The chemical problem at this site on the Redoxin domain protein from Chlorobiaceae is how to cover a surface made largely of loops and short stretches of helix. Nonpolar side chains lie beside charged arginines and exposed backbone, so a binder must bury the first while satisfying the rest.

Target sequence: MKKMVFSLKRRVFALLFLGTLAATLFAPTPAAALPLAPEFTAVSLDGKTVASTKLAGKAYIVNFFASWCPPCRAEIPDMVLLQKKYESKGFTFIGVAVNENEPSMRAFITKNGISYPVVMVEERLIKAFSRYIEGGIRAIPTSFVVNSSGRITQVITGGRSKEVFEKIIIDALKKPVTHK

Starting 73-residue minibinder: EEDPPLAMPIPPFKKPRDQRLFTRAYELMFRRLRDGEGSDEEVRAAFKPLIENDDPEVAALARRTYASYLAAR

In silico complex, binder last:
């Protein structure tokens, strides 16, 4: 009786251990998790710190652009409207000005009523985001959509309509489904 | 996804004049494609000095950009 009970406990333990190990070996890899946005910090032209740590829980779009870029200029009025509509809902655009001088960009911001933060591009910032687009950032506008969980959901090259941006913003603001 | 012609290449050009010529040619192309402004001849004329440029990087980018214009119109 003592040997049989010990043998049964060993078999049950071995089967549970083997089953647990087999379950972990065959457990489905989670559906491809969206990549975490790169960490960054910069100072916007209005003197505010723009940092990924301060954006935790917010959705945001990092928009690489320039004043000399016609498709960039064409989308800015819509981005200004969308900033006004969604900033109180936990969204912001972040403009990254490429190949610009600071006085010209300040004038451009004022002329176009840009209310979202604009930072001047830095090598580390463009390098950090270039990892999420094959061949790097070679054309503008290029936008990186970050959801409220800090994950890149899309990379968008070229201009988009207000309606397309609005759908992207609404989707980025959605809370992910949590296990509960 | 294929990039639409509405994404302007960041010009890697050494000479400021070549950068200004490309920016002007791109402006004309953009207005032509989006707003129907100007003519195909004006776009072609603006790209001509870039395509014929002595700098092979300028010529190569201009040829690719102009080819994308021809495909998109």
């Amino acid at each position: 009786m003592k040997k049989m009970v010990f043998s049964l406990k060993r078999r049950v333990f071995a089967l549970l251990f083997l089953g647990t190990l087999a379950a972990t070996l065959f457990a489905p890899t989670p559906a491809a998790a969206l990549p975490l946005a790169p960490e960054f910090t910069a100072v916007s032209l209005d003197g505010k710190t723009v940092a990924s740590t301060k954006l935790a829980g917010k959705a945001y779009i990092v928009n690489f652009f320039a004043s000399w870029c016609p498709p960039c200029r064409a989308e800015i009025p819509d981005m200004v409207l969308l900033q006004k509509k969604y900033e109180s809902k936990g969204f912001t655009f972040i403009g990254v000005a490429v190949n610009e001088n600071e006085p010209s960009m300040r004038a451009f911001i004022t002329k176009n009523g840009i209310s979202y933060p604009v930072v001047m591009v830095e090598e580390r910032l463009i390098k950090a985001f270039s990892r999420y687009i094959e061949g790097g950032i070679r054309a503008i506008p290029t936008s990186f959509v970050v959801n409220s969980s800090g994950r890149i959901t899309q990379v968008i090259t070229g201009g988009r309509s207000k309606e397309v941006f609005e759908k992207i913003i609404i989707d980025a603001l959605k809370k992910p489904v949590t296990h509960k | 996804e294929e990039d639409p012609p509405l994404a302007m290449p960041i010009p890697p050009f050494k000479k400021p004049r070549d950068q200004r010529l490309f920016t002007r040619a791109y402006e004309l192309m953009f207005r032509r494609l989006r707003d129907g402004e100007g003519s195909d001849e004006e776009v072609r004329a603006a790209f001509k000095p870039l395509i014929e440029n002595d700098d092979p990087e300028v010529a190569a980018l201009a040829r690719r950009t102009y080819a994308s214009y021809l495909a998109a119109r």

The structures and binding effects here are predictions, not measurements, and may be mistaken. Each candidate is made from and compared with the reference, the best design so far. Substitutions are always in the binder, whose N-terminal loop and first helix face the target.

## Candidate 1

Problem. In the first helix, E27 lies against target P70 and forms a salt bridge with R73, while F30 covers target P70, P71 and A74. What do E27R and F30W do together?

Solution. Predicted affinity falls sharply. R27 hydrogen-bonds to the target's W68 backbone, but the salt bridge is gone. W30 keeps the prolines without A74, and binder Y26 loses target P71. Reversed charge and a bulkier ring may both contribute.

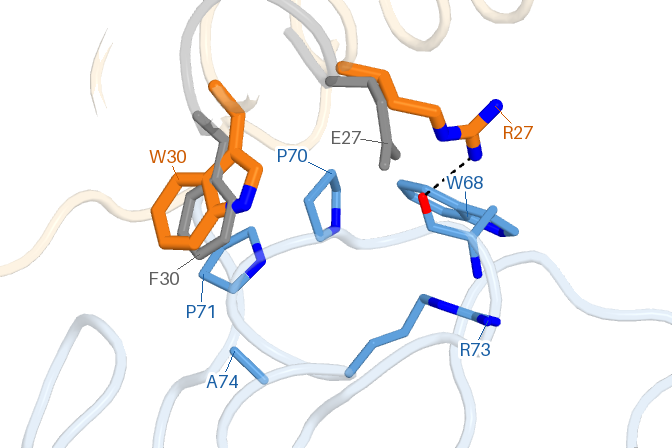
F30W and E27R near target W68, P70, P71, R73 and A74, with old side chains gray, new ones orange and target residues blue. Each close-up shows one of several predicted models, with close polar atoms joined by dashes; a bond that most other predictions lack is treated as absent in the text.

## Candidate 2

Problem. What if E27R, again replacing the partner of target R73, accompanies F30Y, which adds a hydroxyl to the ring covering target P70, P71 and A74?

Solution. The candidate comes out far behind in the prediction. R27 still rests on P70 but cannot pair with R73, and Y30 misses A74. The hydroxyl may suit this nonpolar patch poorly, though the charge reversal could also explain the loss.

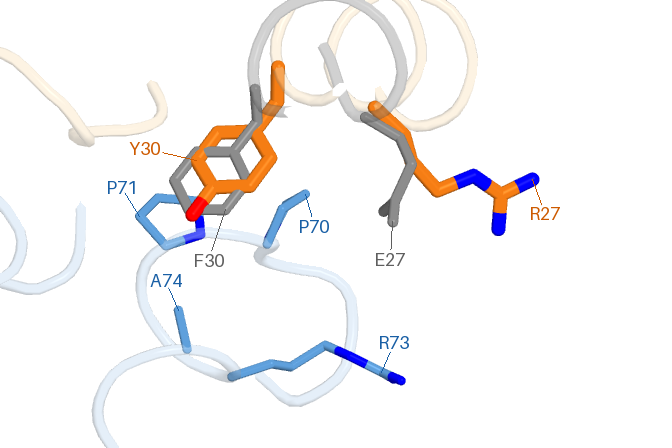
F30Y and E27R beside target P70, P71, R73 and A74.

## Candidate 3

Problem. In the loop, A7 touches target T157. M8 nestles against target W68, C69 and P71, and its backbone hydrogen-bonds to that of I140. How do A7E and M8E fare?

Solution. The pair is computed to be strongly unfavorable, and the binder has no reliable placement. A likely cause is the cost of stripping water from a carboxylate in methionine's nonpolar surroundings.

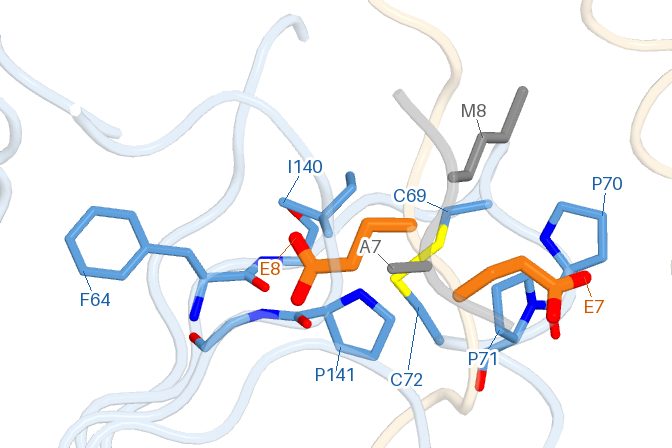
M8E and A7E, overlaid on the reference pose, near target C69, P70, P71, I140 and P141.

## Candidate 4

Problem. E1 forms a salt bridge with target R160. I10 contacts target V98 and I137 through I140, with a backbone hydrogen bond to R138. What follows from E1N and I10L?

Solution. Predicted affinity falls steeply. N1 finds no lasting partner. L10 preserves the backbone bond but loses V98, and binder P11 leaves target W68. Both the missing charge and the shifted branch point plausibly matter.

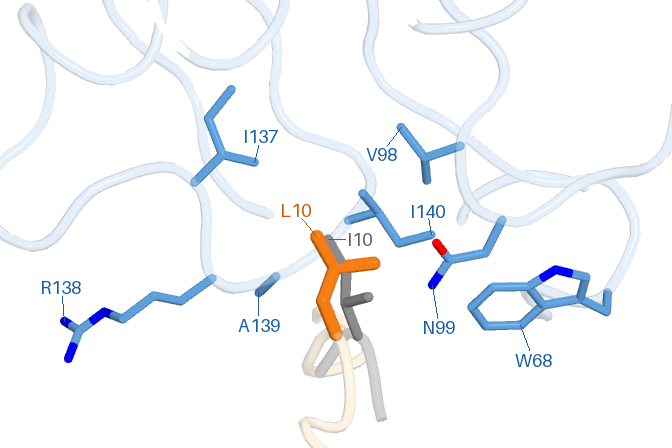
I10L among target W68, V98, N99 and I137 through I140.

## Candidate 5

Problem. Loop residue L6 only grazes target P71, P141, G158 and G159, while F30 covers P70, P71 and A74. What is the effect of L6R with F30I?

Solution. This candidate is far behind in the prediction, and its docking is uncertain. Isoleucine lacks a flat face to lay on the prolines, and arginine brings charge to an uncharged patch. Either could be responsible.

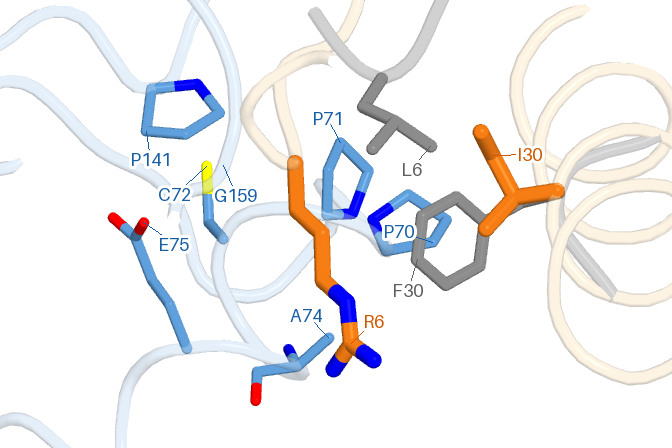
L6R and F30I, overlaid on the reference pose, near target P70, P71, A74, P141 and G159.

## Candidate 6

Problem. L6W replaces the leucine that skims target P71, P141, G158 and G159. D35Y replaces a first-helix residue with no regular target contact. How does the pair compare?

Solution. Predicted affinity rises, and the candidate becomes the reference. W6 settles against P71 and makes a backbone hydrogen bond with G159, while Y35 just brushes target A74. The broad indole probably steadies the loop, although the tyrosine may share the credit.

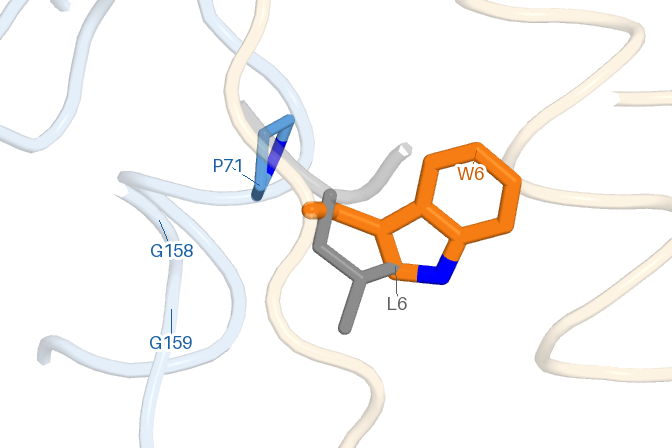
L6W beside target P71, G158 and G159.

## Candidate 7

Problem. M8 sits against target W68, C69 and P71. In the first helix, T23 grazes target W68 and Y26 lies on P70 and P71. What happens with M8F, T23V and Y26R?

Solution. The combination is computed to be highly unfavorable, with no trustworthy binding geometry. A rigid ring may not fit where methionine bends, and arginine removes an aromatic face from the prolines. The individual effects cannot be separated.

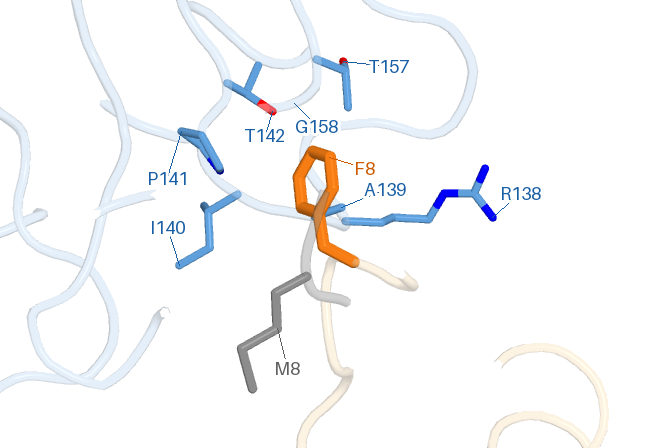
M8F, overlaid on the reference pose, near target R138 through T142, T157 and G158.

## Candidate 8

Problem. Loop residues E2 and P4 have no persistent target contacts, whereas E27 touches target P70 and pairs with R73. What do E2R, P4Q and E27R yield?

Solution. The candidate comes out behind in the prediction. R2 and Q4 remain unengaged, and R27 keeps only P70. The lost salt bridge is the simplest explanation. The milder drop here hints that the F30 substitutions added to the earlier losses with E27R.

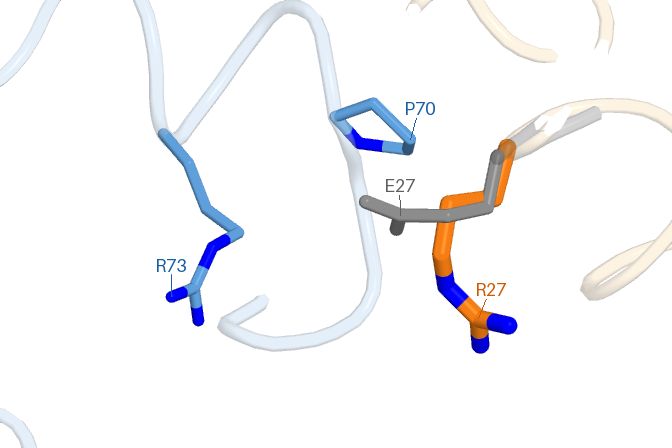
E27R beside target P70 and R73.

## Candidate 9

Problem. R34, in the first helix, lightly touches target A74. How does R34M perform alongside E27R, which replaces the glutamate paired with target R73?

Solution. Predicted affinity falls a long way, and no dependable complex emerges. Putting arginine beside R73 probably hurts, but the slight contact of R34 does not explain why the loss is so large.

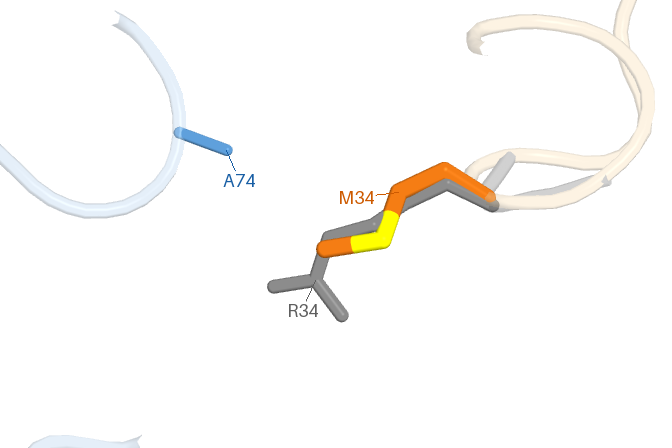
R34M, overlaid on the reference pose, near target A74.

## Candidate 10

Problem. W6 rests on target P71 and bonds to the G159 backbone, and F30 spans target P70, P71 and A74. What results from W6A and F30H?

Solution. The pair is computed to be very unfavorable. A6 only skims the target and loses the backbone bond, while H30 retains just P70. Binder T23 gains packing on target W68, but Y26 loses P71 and E27 loses P70. Smaller side chains seem to leave the prolines poorly covered.

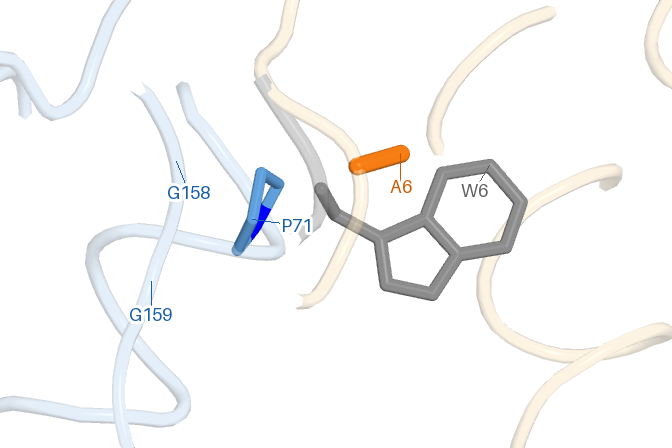
W6A near target P71, G158 and G159.

## Candidate 11

Problem. M8 contacts target W68, C69 and P71, and I10 lies along target I137 through I140. Both make backbone hydrogen bonds. What do the chemically conservative M8L and I10V do?

Solution. The candidate ends far behind in the prediction, without a well-defined pose. Leucine is branched where methionine is slender, and valine is shorter than isoleucine. Nonpolar character alone is apparently insufficient at one or both positions.

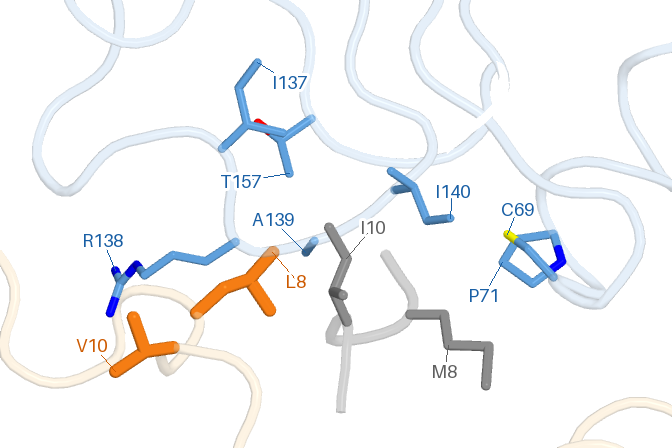
M8L and I10V, overlaid on the reference pose, near target C69, P71, I137 through I140 and T157.

## Candidate 12

Problem. In this reference, loop residue P5 touches target R160, I10 lines I137 through I140, and E27 pairs with R73. How do P5V, I10F and E27R fare?

Solution. Predicted affinity falls heavily. V5 loses R160 and R27 loses the salt bridge. F10 keeps the backbone bond to target R138 but trades packing on I137 and R138 for V98 and N99, and binder P11 loses target W68. The larger ring may displace the loop, compounding the charge reversal.

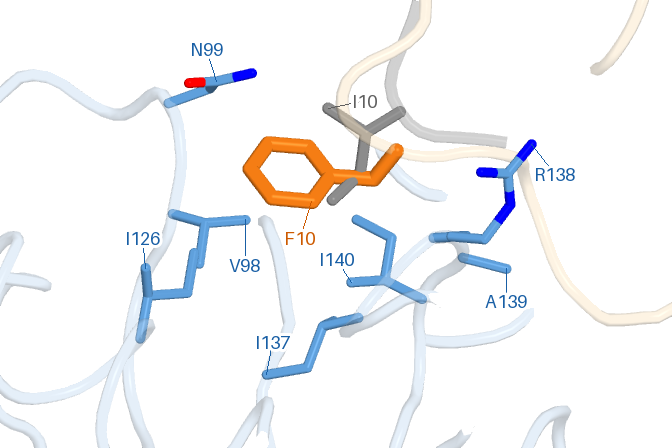
I10F among target V98, N99, I126 and I137 through I140.

## Candidate 13

Problem. E2 has no stable target partner, while F30 covers target P70, P71 and A74. What is the result of E2K with F30L?

Solution. The substitutions are computed to be strongly unfavorable, leaving the binder's position uncertain. F30L is the likelier cause, since leucine cannot reproduce the contact of an aromatic face with proline rings.

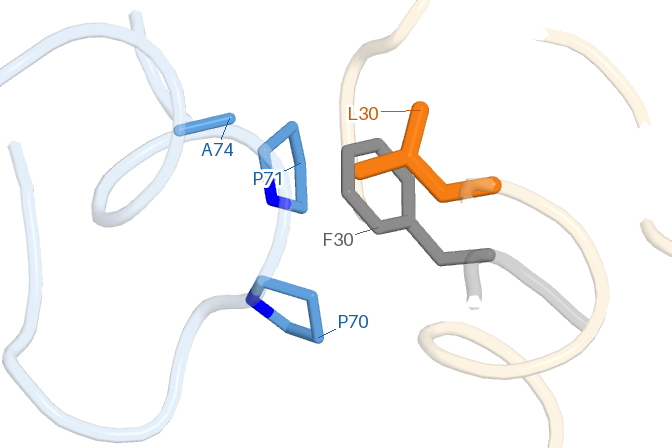
F30L beside target P70, P71 and A74.

## Candidate 14

Problem. I10 lies along target I137 through I140, and Y35 grazes target A74. What comes of I10S and Y35F?

Solution. The candidate comes out far behind in the prediction and adopts no convincing pose. Y35F removes only a hydroxyl at the edge of the site, so suspicion falls on serine, which is small and polar where isoleucine supplies nonpolar bulk.

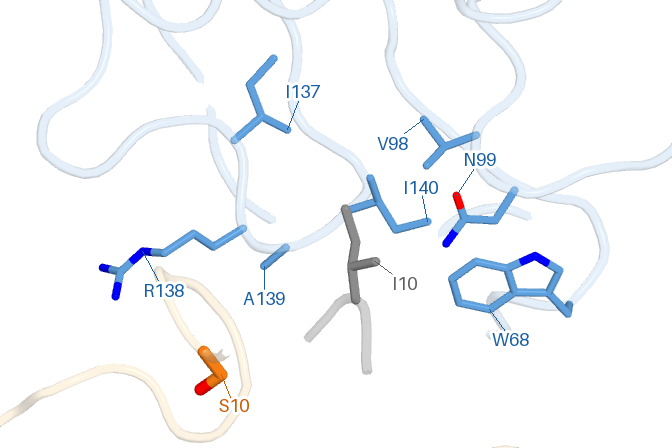
I10S, overlaid on the reference pose, near target W68, V98, N99 and I137 through I140.

## Candidate 15

Problem. T23 makes glancing contact with target W68, and Y26 lies across target P70 and P71. How do T23N and Y26H change things?

Solution. Predicted affinity falls markedly. N23 grazes W68 much as threonine does, but H26 holds only P71. Histidine's smaller, more polar ring probably covers the proline pair less well.

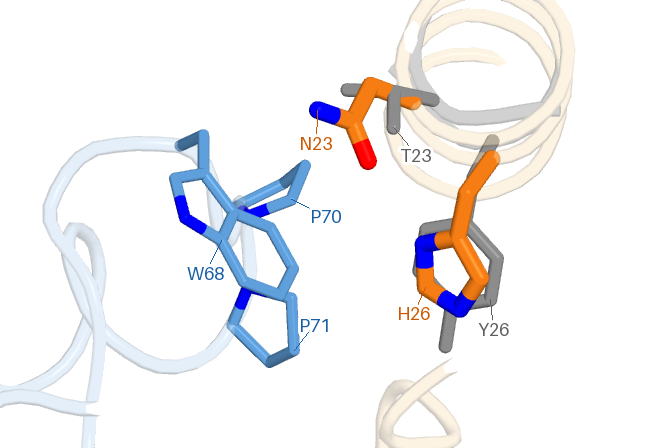
Y26H and T23N near target W68, P70 and P71.

## Candidate 16

Problem. A7 touches target T157, and F30 sits over target P70, P71 and A74. What is the effect of A7V and F30M?

Solution. The pair is computed to be highly unfavorable, and no placement is credible. Valine may crowd the loop, while flexible methionine may be a poor stand-in for a flat ring. Neither is tested alone.

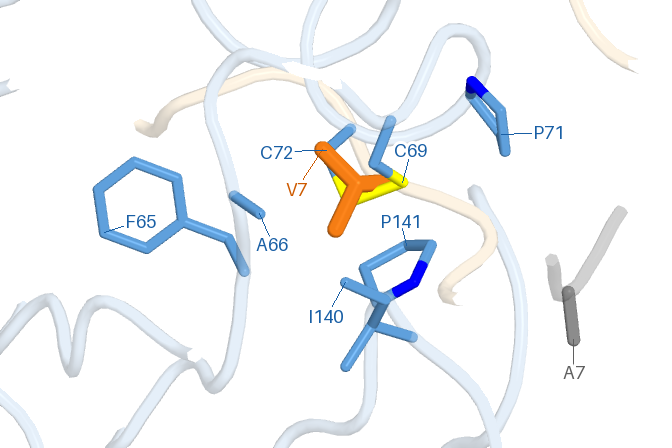
A7V, overlaid on the reference pose, near target F65, C69, P71, I140 and P141.

## Candidate 17

Problem. Neither binder P12, in the loop, nor binder A72, in the third helix, touches the target consistently. What do P12N and A72S do?

Solution. The candidate comes out ahead in the prediction and becomes the reference. N12 hydrogen-bonds to target N99, while S72 stays off the target. The amide can donate and accept hydrogen bonds, unlike proline's side chain, which plausibly explains the gain.

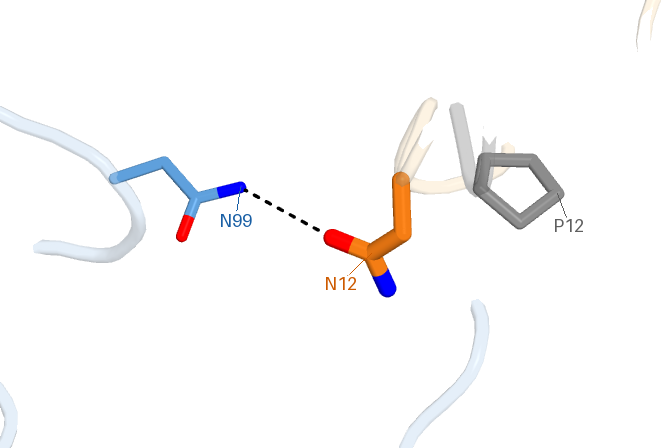
P12N beside target N99.

## Candidate 18

Problem. In this reference, loop residue P5 has no lasting target contact, nor do L33 in the first helix and E42 in the second. How do P5L, L33F and E42A fare?

Solution. Predicted affinity rises, and these substitutions are kept. L5 just brushes target P71, while F33 and A42 remain unengaged. Elsewhere, binder E1 gains a hydrogen bond to the target's S161 backbone, and W6 reaches target A74. The benefit may be indirect, through a better-seated loop, and cannot be assigned to one substitution.

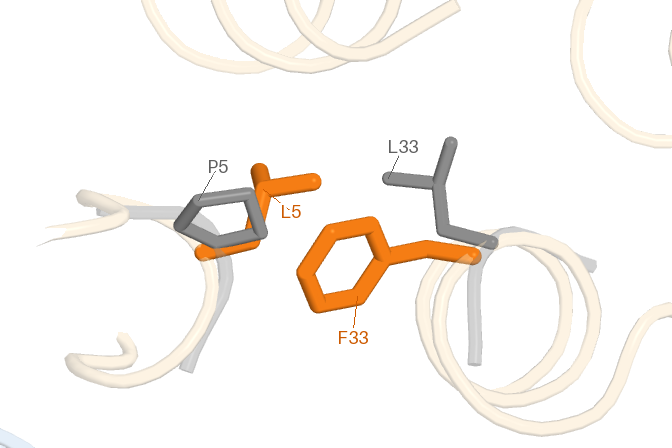
P5L and L33F, with no target residue close enough to be drawn.

## What the target wants

Candidate 18 is the best design overall, far ahead of the start in the prediction and with a confidently modelled interface. It carries P5L, L6W, P12N, L33F, D35Y, E42A and A72S.

Final sequence: EEDPLWAMPIPNFKKPRDQRLFTRAYELMFRRFRYGEGSDEAVRAAFKPLIENDDPEVAALARRTYASYLASR

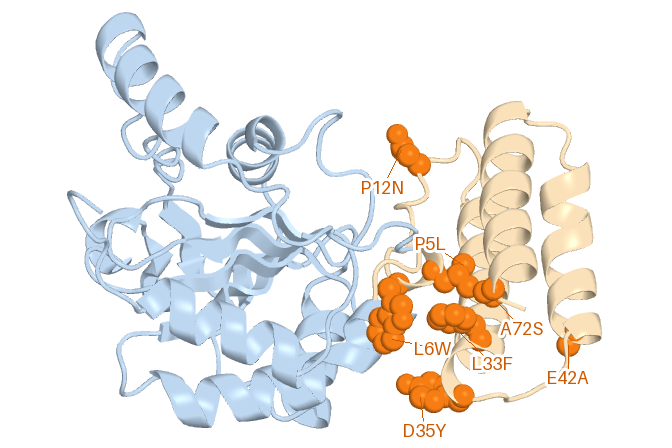
The final complex, with the target pale blue, the binder pale orange and side chains that differ from the start as orange spheres.

The predictions favor aromatic cover for target P70, P71 and A74, supplied by binder W6, Y26 and F30, with acidic E27 alongside to pair with target R73. In the loop, they favor slender, nonpolar M8 against target W68, C69 and P71, and branched I10 against V98 and I137 through I140. Backbone hydrogen bonds from binder positions 6, 8 and 10 to target G159, I140 and R138 hold this stretch in place.

Around that core, small A7 meets target T157, P11 and T23 touch target W68, and E1 engages target R160 and S161. Asparagine at binder position 12 may help, although its bond to target N99 is not among the final design's steady contacts.

The predictions argue against arginine at position 27, charge at position 8, smaller or more polar replacements for the aromatic rings, and even close analogues of M8, I10 and F30. Because every candidate combines substitutions, these preferences are inferences. The predicted gains all come from changing weakly engaged positions while leaving the established contacts in place.